Biochemist: The target is a pyridoxamine 5'-phosphate oxidase N-terminal domain-containing protein from an Actinomycetes bacterium: MSKAMKVTLGEFAPHEGAKRWGFVTQAKKLRLASALADGTINISPAWFVVVDQTVYVALDPDVGDPIHTSTPDAKHLEIIEAGGRIAVIIDEGDAINDVCAVRISGTGKIVEDEALIEQLHDLVAEKYFYVDHPHLGYYFSAGMVSTRRWCQVVEDELEAWDLRVLSQAPIQDHLPFPEHLLGAD

The starting nanobody, numbered sequentially along its chain, is: QVQLVESGGGLVQAGGSLRLSCAASGFIGSIKGAWWYRQAPGKEREWVAAIFGRRSKTWYADSVKGRFTISRDNAKNTVYLQMNSLKPEDTAVYYCNVLEKLSVFNYGDYWGQGTQVTVSA

Folding the sequences together gives this model.
Amino acid sequence: MSKAMKVTLGEFAPHEGAKRWGFVTQAKKLRLASALADGTINISPAWFVVVDQTVYVALDPDVGDPIHTSTPDAKHLEIIEAGGRIAVIIDEGDAINDVCAVRISGTGKIVEDEALIEQLHDLVAEKYFYVDHPHLGYYFSAGMVSTRRWCQVVEDELEAWDLRVLSQAPIQDHLPFPEHLLGAD
Amino acid sequence: QVQLVESGGGLVQAGGSLRLSCAASGFIGSIKGAWWYRQAPGKEREWVAAIFGRRSKTWYADSVKGRFTISRDNAKNTVYLQMNSLKPEDTAVYYCNVLEKLSVFNYGDYWGQGTQVTVSA
């Protein structure tokens, strides 16, 4: 226990779904991992949206590498279509008292229902684009969505961490190294 | 062949109202989203308002919030900008930009030629 600090540990215990899903829905960035048959891990950041407590990840297999043989999203798609294992992590925060994360492990299902695809396109546009959007019209009209695939994360296991409940120690101006962190004796 | 035609501009006294229309012809699909921009002489083009998606969510530049309302009529493939409490600084050429949804995988992006709005003191 620190001599000058009071730390209150928060809700790493199971918490109500509404609080967890509020965080997941507002978070901007997800990291998707998939396991190849040889044990190699493919991992990359992705955009995502939430519908009815279900995570949908945008996969753009043709974006970003027109001259290479395979992109990270193309590999994810291959693994998902083969029934391989995936995990996603969604996190925010830079300091101990503002770190929050949710990890979901399971498999993926490629969305084929066009009504749902349109809903997902609306949601990703509303989530990630500025309203004065020279890029939003281009994003749709330049064919960026024509090759997009949506992966529903099919949950087997979910874990959550929420350190935002930790109290911050008072920070005093002009102090060099705080005495309470220098150790006893 | 898709064409967008803006109309409804003109001369109006400060405090007055105008309704701009942006009519799309030649659409095979439907309006996915639409934007109004304006450009005053000697100034950069600036965004004014947006409407987007199936639920017709709307957004406005701070300079027009509470005075302007964007809307659309999908049956007529037309977008509107209702402009109330007009000020001399609203004087500009107003342009519409419309995103057509042909399918969930295919979209077209079109610009109109503009309509002049002049607000006298």
């Amino acid at each position: 226990m620190s001599k000058a600090m009071k730390v209150t540990l928060g809700e790493f215990a199971p918490h109500e779904g509404a609080k967890r899903w509020g965080f997941v829905t507002q978070a901007k960035k997800l990291r998707l991992a998939s396991a190849l048959a040889d044990g190699t891990i493919n991992i990359s950041p992705a955009w995502f949206v939430v519908v009815d407590q279900t995570v949908y990840v945008a996969l753009d297999p043709d974006v970003g590498d027109p001259i290479h043989t395979s992109t990270p999203d193309a590999k994810h798609l291959e693994i998902i279509e083969a029934g391989g294992r995936i995990a996603v992590i969604i996190d925010e925060g830079d300091a101990i008292n503002d770190v929050c994360a949710v990890r979901i492990s399971g498999t993926g299902k490629i969305v084929e229902d066009e009504a749902l695809i349109e809903q997902l396109h609306d949601l990703v546009a509303e989530k990630y684009f500025y309203v004065d959007h020279p890029h939003l019209g281009y994003y749709f009209s330049a064919g960026m969505v024509s090759t997009r695939r949506w992966c529903q994360v099919v949950e087997d296991e979910l874990e959550a961490w929420d350190l935002r409940v930790l109290s911050q120690a008072p920070i005093q101006d002009h102090l060099p190294f705080p005495e309470h962190l220098l150790g006893a004796d | 062949q898709v064409q967008l035609v803006e109309s409804g501009g003109g001369l109006v006294q400060a405090g007055g109202s105008l309704r701009l229309s942006c009519a799309a012809s030649g659409f095979i699909g439907s309006i996915k989203g639409a934007w109004w921009y304006r450009q005053a002489p000697g100034k950069e083009r600036e965004w004014v308002a947006a409407i987007f998606g199936r639920r017709s969510k709307t957004w406005y530049a701070d300079s027009v919030k509470g005075r302007f309302t964007i809307s659309r009529d999908n049956a007529k493939n037309t977008v509107y900008l209702q402009m109330n409490s007009l000020k001399p600084e609203d004087t500009a050429v107003y342009y519409c930009n419309v995103l057509e949804k042909l399918s969930v995988f295919n979209y077209g992006d079109y610009w109109g030629q503009g309509t002049q709005v002049t607000v006298s003191a």

Where does it sit?

Structural biologist: On a mostly helical surface, with the acidic target residues E118, D122 and E126 beside the nonpolar A125, V131, L136, F140 and V145. Every residue we discuss from 114 upward is the target's; lower numbers are the nanobody's. All structures and binding changes here are computed, not measured. Each step is compared with the parent, the best design so far.

Biochemist: What does Y107I in CDR3 do?

Structural biologist: Computed binding goes down sharply. Y107 lies against target F140 and V145, whereas the isoleucine variant has no reliable pose. A shorter, branched side chain probably cannot replace the ring's broad face.

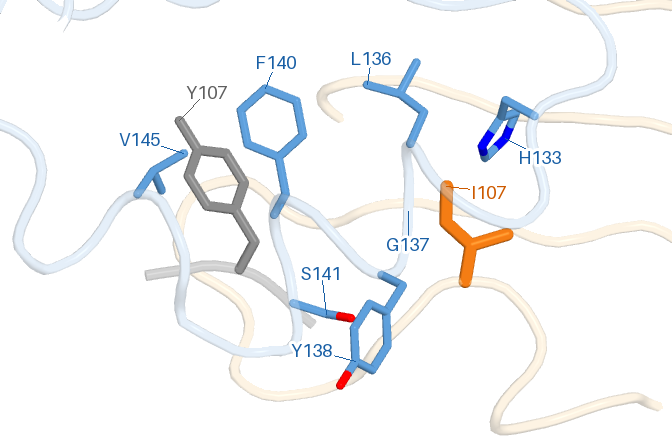
Y107I overlaid on the parent's pose near F140 and V145, with the old side chain gray, the new one orange and target residues blue. Dashes in these pictures mark polar contacts in a single prediction; the discussion ignores those that don't recur across predictions.

Biochemist: And F52V in CDR2?

Structural biologist: It ranks far worse. F52 nestles against target A125, L136 and F140; with valine, the nanobody cannot be placed confidently. Valine may be too small for that patch.

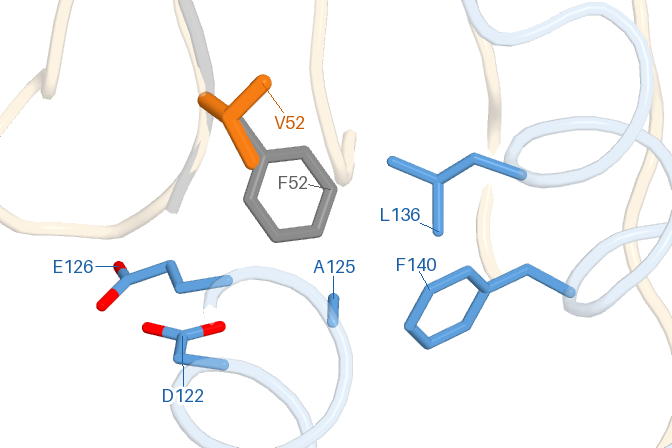
F52V overlaid on the parent's pose beside A125, L136 and F140.

Biochemist: How about the mutation L99Y in CDR3?

Structural biologist: Computed binding goes down. L99 packs against target G137 and F140. Tyrosine hydrogen-bonds to the G137 backbone and reaches S141, but leaves F140, and V104 loses its backbone hydrogen bond to target H121. The new bond apparently does not repay those losses.

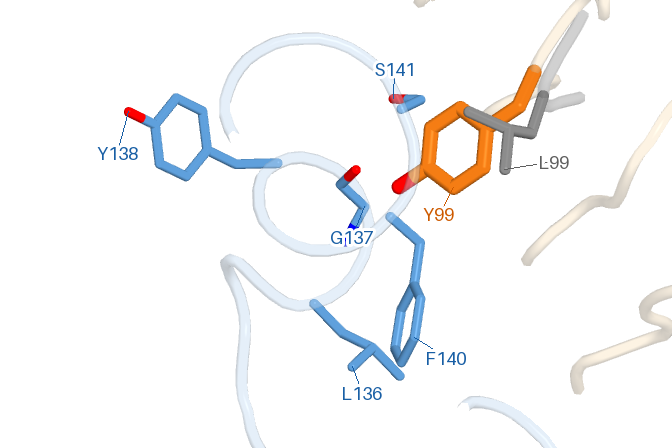
L99Y with target G137, F140 and S141.

Biochemist: What about V104I, also in CDR3?

Structural biologist: The ranking is essentially unchanged, so the parent stays. Isoleucine gives up contact with target E118 but retains E114, I117 and the backbone bond to H121. Either branched side chain seems to fit.

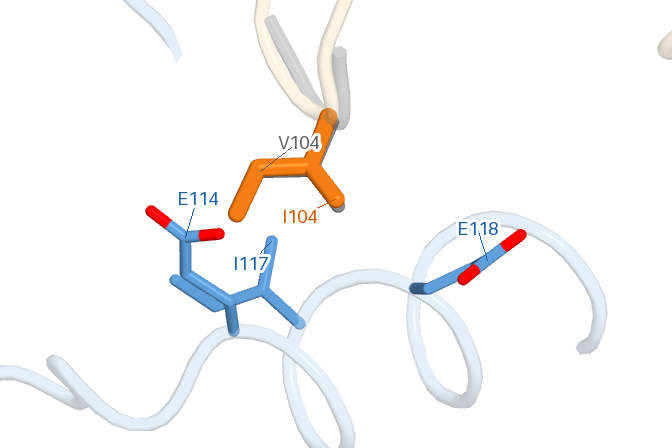
V104I with target E114, I117 and E118.

Biochemist: What happens with Y107N?

Structural biologist: It ranks much worse. No dependable pose replaces the tyrosine's packing on F140 and V145. A small polar amide is presumably a poor cover for those nonpolar target residues.

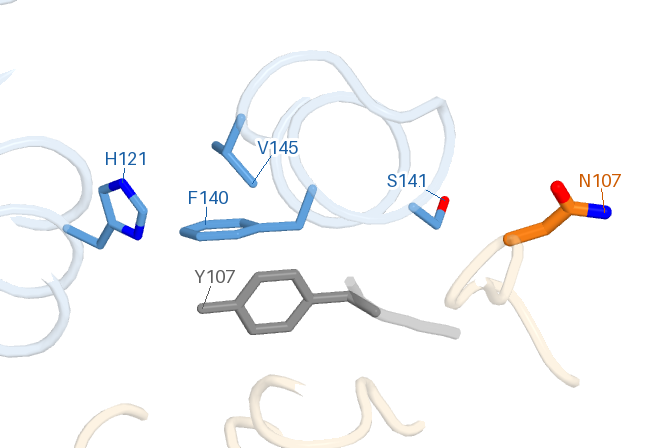
Y107N overlaid on the parent's pose near F140 and V145.

Biochemist: And F52L?

Structural biologist: Computed binding goes down, though less than with valine. Leucine only grazes A125 and L136 and no longer reaches F140. It seems to supply some of the ring's nonpolar bulk, but too little.

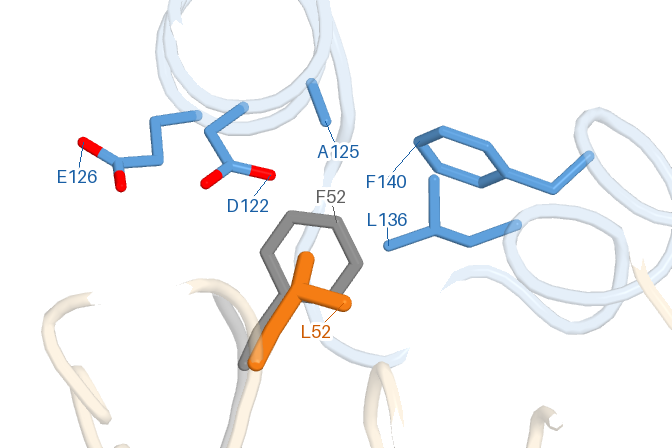
F52L with target A125, L136 and F140.

Biochemist: What does D109F in CDR3 do?

Structural biologist: Computed binding goes up, and this becomes the parent. Aspartate packs only against target G137, while phenylalanine spreads over P134, G137, Y138 and S141. Glycine leaves the helix surface open, which probably suits a flat ring better than a charge.

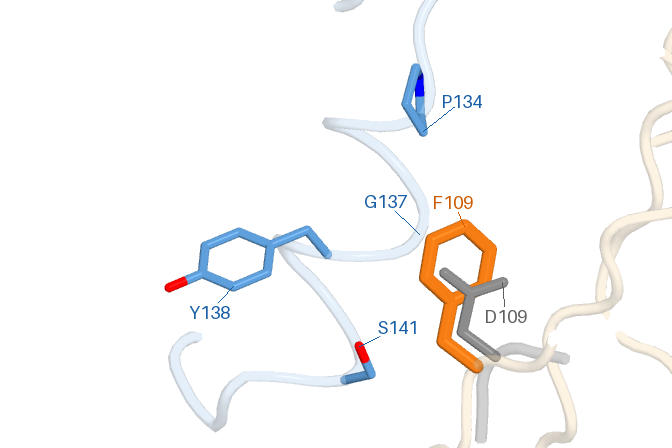
D109F with target P134, G137, Y138 and S141.

Biochemist: How does R54V in CDR2 fare?

Structural biologist: It ranks better and is carried forward with F109. Both side chains pack against target E118, and the backbone hydrogen bond to D122 persists, so the contacts do not explain the gain. Evidently this position needs no positive charge, despite its acidic neighbours.

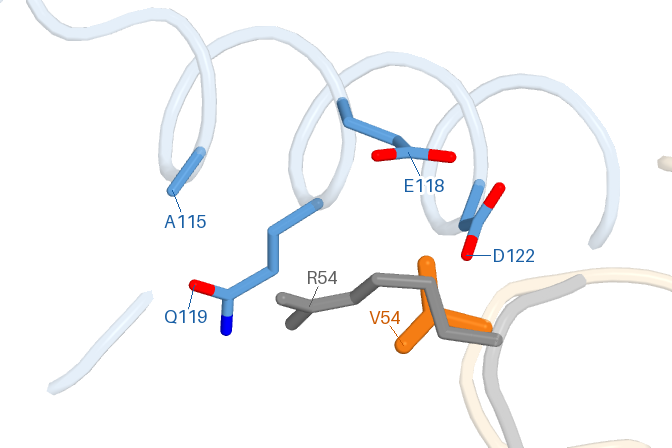
R54V with target E118 and D122.

Biochemist: And F105Y in CDR3?

Structural biologist: Computed binding holds about level, and F105 stays. Phenylalanine touches target I117 and S146; tyrosine keeps only S146. The hydroxyl brings no apparent benefit.

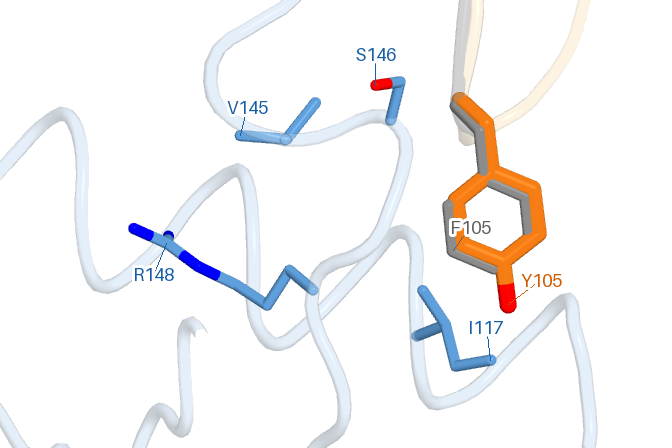
F105Y with target I117 and S146.

Biochemist: What about F109S?

Structural biologist: That ranks worse. The ring's packing over P134, G137 and Y138 gives way to a faint touch on S141. Nanobody W35 and Y37 pick up G137 and P134, respectively, but seemingly cannot compensate.

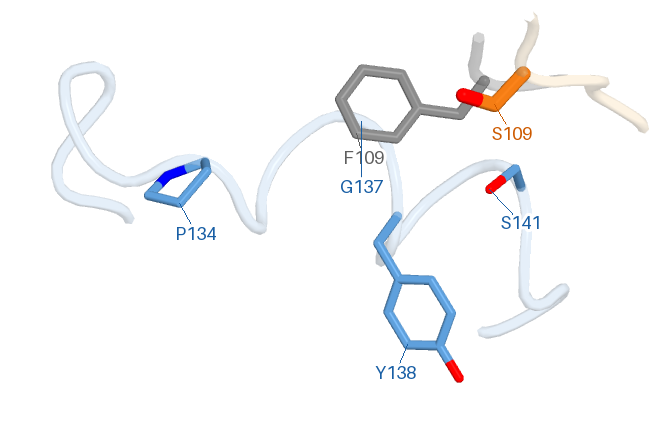
F109S with target P134, G137, Y138 and S141.

Biochemist: What does W35S in CDR1 do?

Structural biologist: Computed binding goes down. In this parent, W35 packs against target L136 and hydrogen-bonds to the V131 backbone. Serine makes no lasting contact, probably being too short for either role.

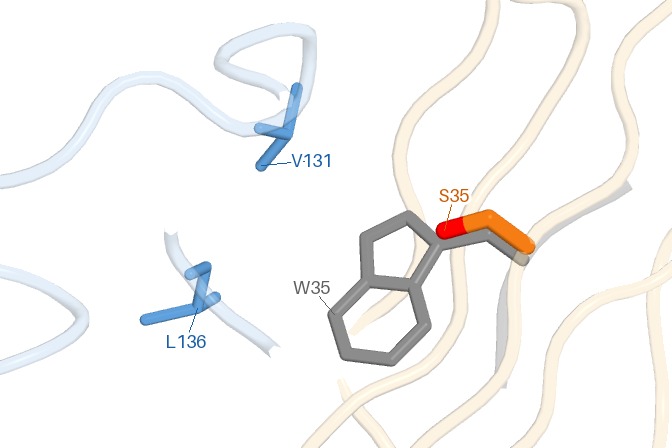
W35S with target V131 and L136.

Biochemist: And F109D, which restores the starting residue?

Structural biologist: It ranks worse. Aspartate merely brushes Y138 and S141, and the hydrogen bond from nanobody framework W111 to target Y138 disappears. The preference for the ring holds with V54 present.

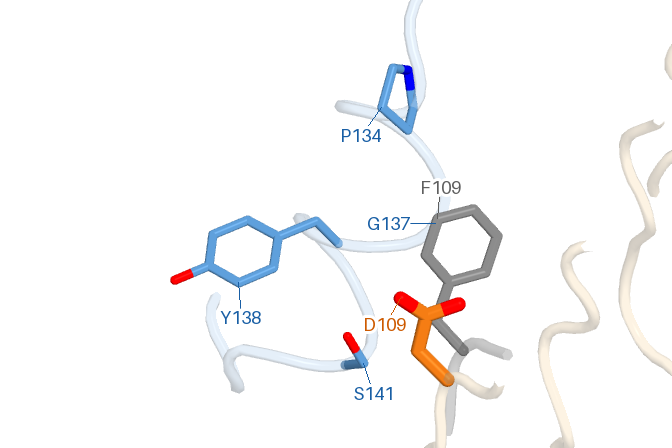
F109D with target P134, G137, Y138 and S141.

Biochemist: How about G53Q in CDR2?

Structural biologist: Computed binding goes down steeply. Glycine lightly touches target D122; glutamine packs against D122 and E126 and hydrogen-bonds to E126. However, F52 loses D122 and L136, and V54 loses its backbone bond to D122. The added side chain probably displaces the loop.

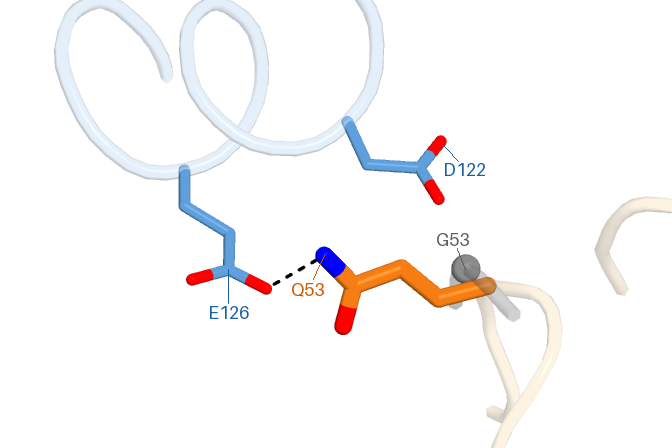
G53Q with target D122 and E126.

Biochemist: What happens with W59L in CDR2?

Structural biologist: The design ranks worse. Tryptophan spans target E126 and V131, while leucine contacts V131 and D132. The salt bridge to E126 passes from nanobody K57 to R55, and F109 loses P134. The large ring may help steady the whole pose.

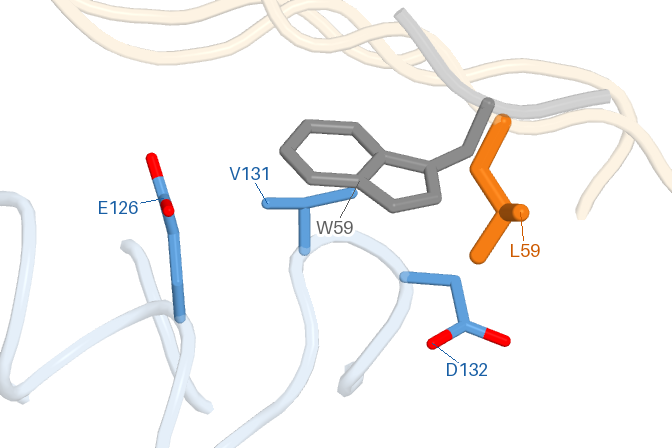
W59L with target E126, V131 and D132.

Biochemist: And Y107R?

Structural biologist: Far worse is how it ranks, with no trustworthy pose. Arginine is long but charged and flexible, unlike the ring on F140 and V145. Together with isoleucine and asparagine, it suggests that this site wants an aromatic face.

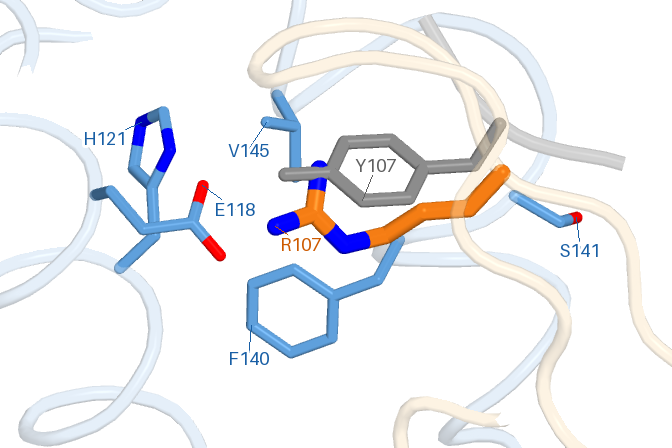
Y107R overlaid on the parent's pose near F140 and V145.

Biochemist: What does F109K do?

Structural biologist: Computed binding goes down a long way. Lysine keeps G137 but not P134 or Y138. L99 also loses G137, and W111 its bond to Y138. Neither charge appears to suit this patch.

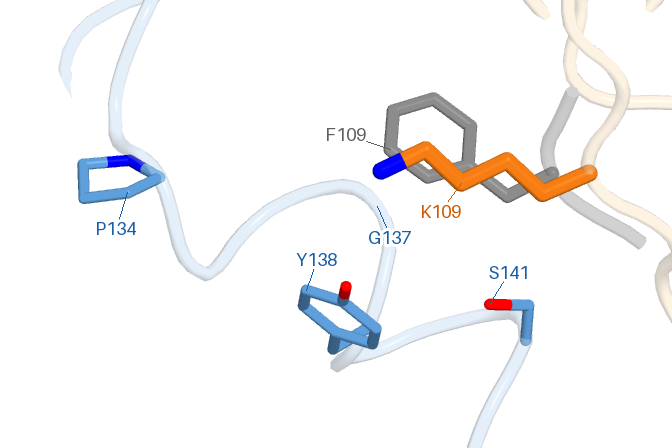
F109K with target P134, G137, Y138 and S141.

Biochemist: How does F52E fare?

Structural biologist: It ranks much worse, and its placement is uncertain. Glutamate would put a negative charge beside target D122 and against nonpolar A125, L136 and F140, likely a poor exchange for the ring.

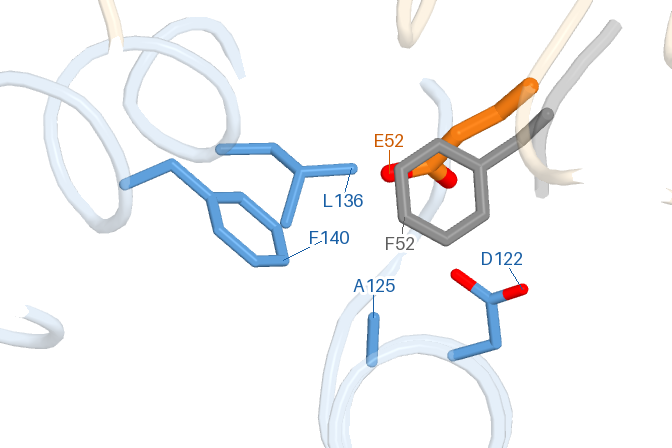
F52E overlaid on the parent's pose beside D122, A125, L136 and F140.

Biochemist: And L99N?

Structural biologist: Computed binding goes down heavily. Leucine's packing on G137 and F140 dwindles to glancing contact with F140 and S141. F52 also loses L136, and K57 its salt bridge to E126. As with tyrosine, losing close packing on F140 may be the cost.

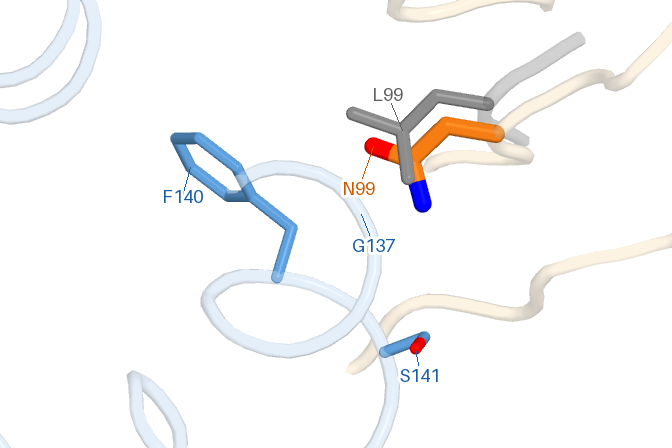
L99N with target G137, F140 and S141.

Biochemist: Which design is best overall?

Structural biologist: The one carrying D109F and R54V, which ranks far better than the start and has a confidently predicted interface: QVQLVESGGGLVQAGGSLRLSCAASGFIGSIKGAWWYRQAPGKEREWVAAIFGVRSKTWYADSVKGRFTISRDNAKNTVYLQMNSLKPEDTAVYYCNVLEKLSVFNYGFYWGQGTQVTVSA

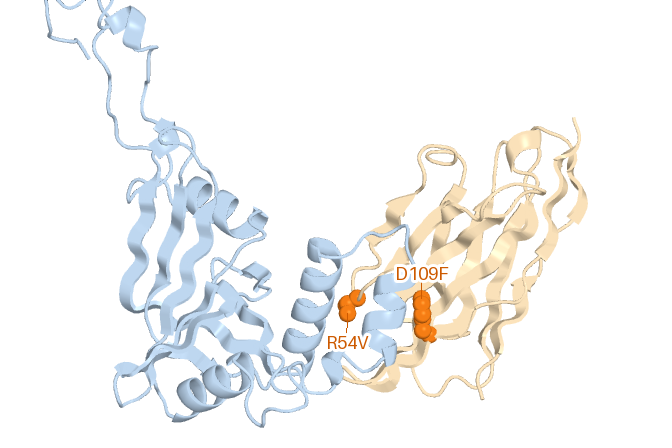
The final complex, with the target pale blue, the nanobody pale orange and the side chains changed by R54V and D109F as orange spheres.

Biochemist: So what does this target want from a binder?

Structural biologist: The predictions favor broad, nonpolar packing. That means aromatic rings at nanobody 52, over target A125, L136 and F140; at 107, over F140 and V145; and at 109, over P134, G137 and Y138. They also favor leucine at 99 against F140, tryptophans at 35 and 59 near V131, glycine at 53 and valine over arginine at 54. Position 104 accepts valine or isoleucine, and 105 phenylalanine or tyrosine.

Nanobody K32, K57 and K101 form salt bridges with the target's acidic residues, though no step tests them. The predictions argue against shrinking the key rings, placing charges on the nonpolar patches, and gaining a hydrogen bond at the expense of existing packing.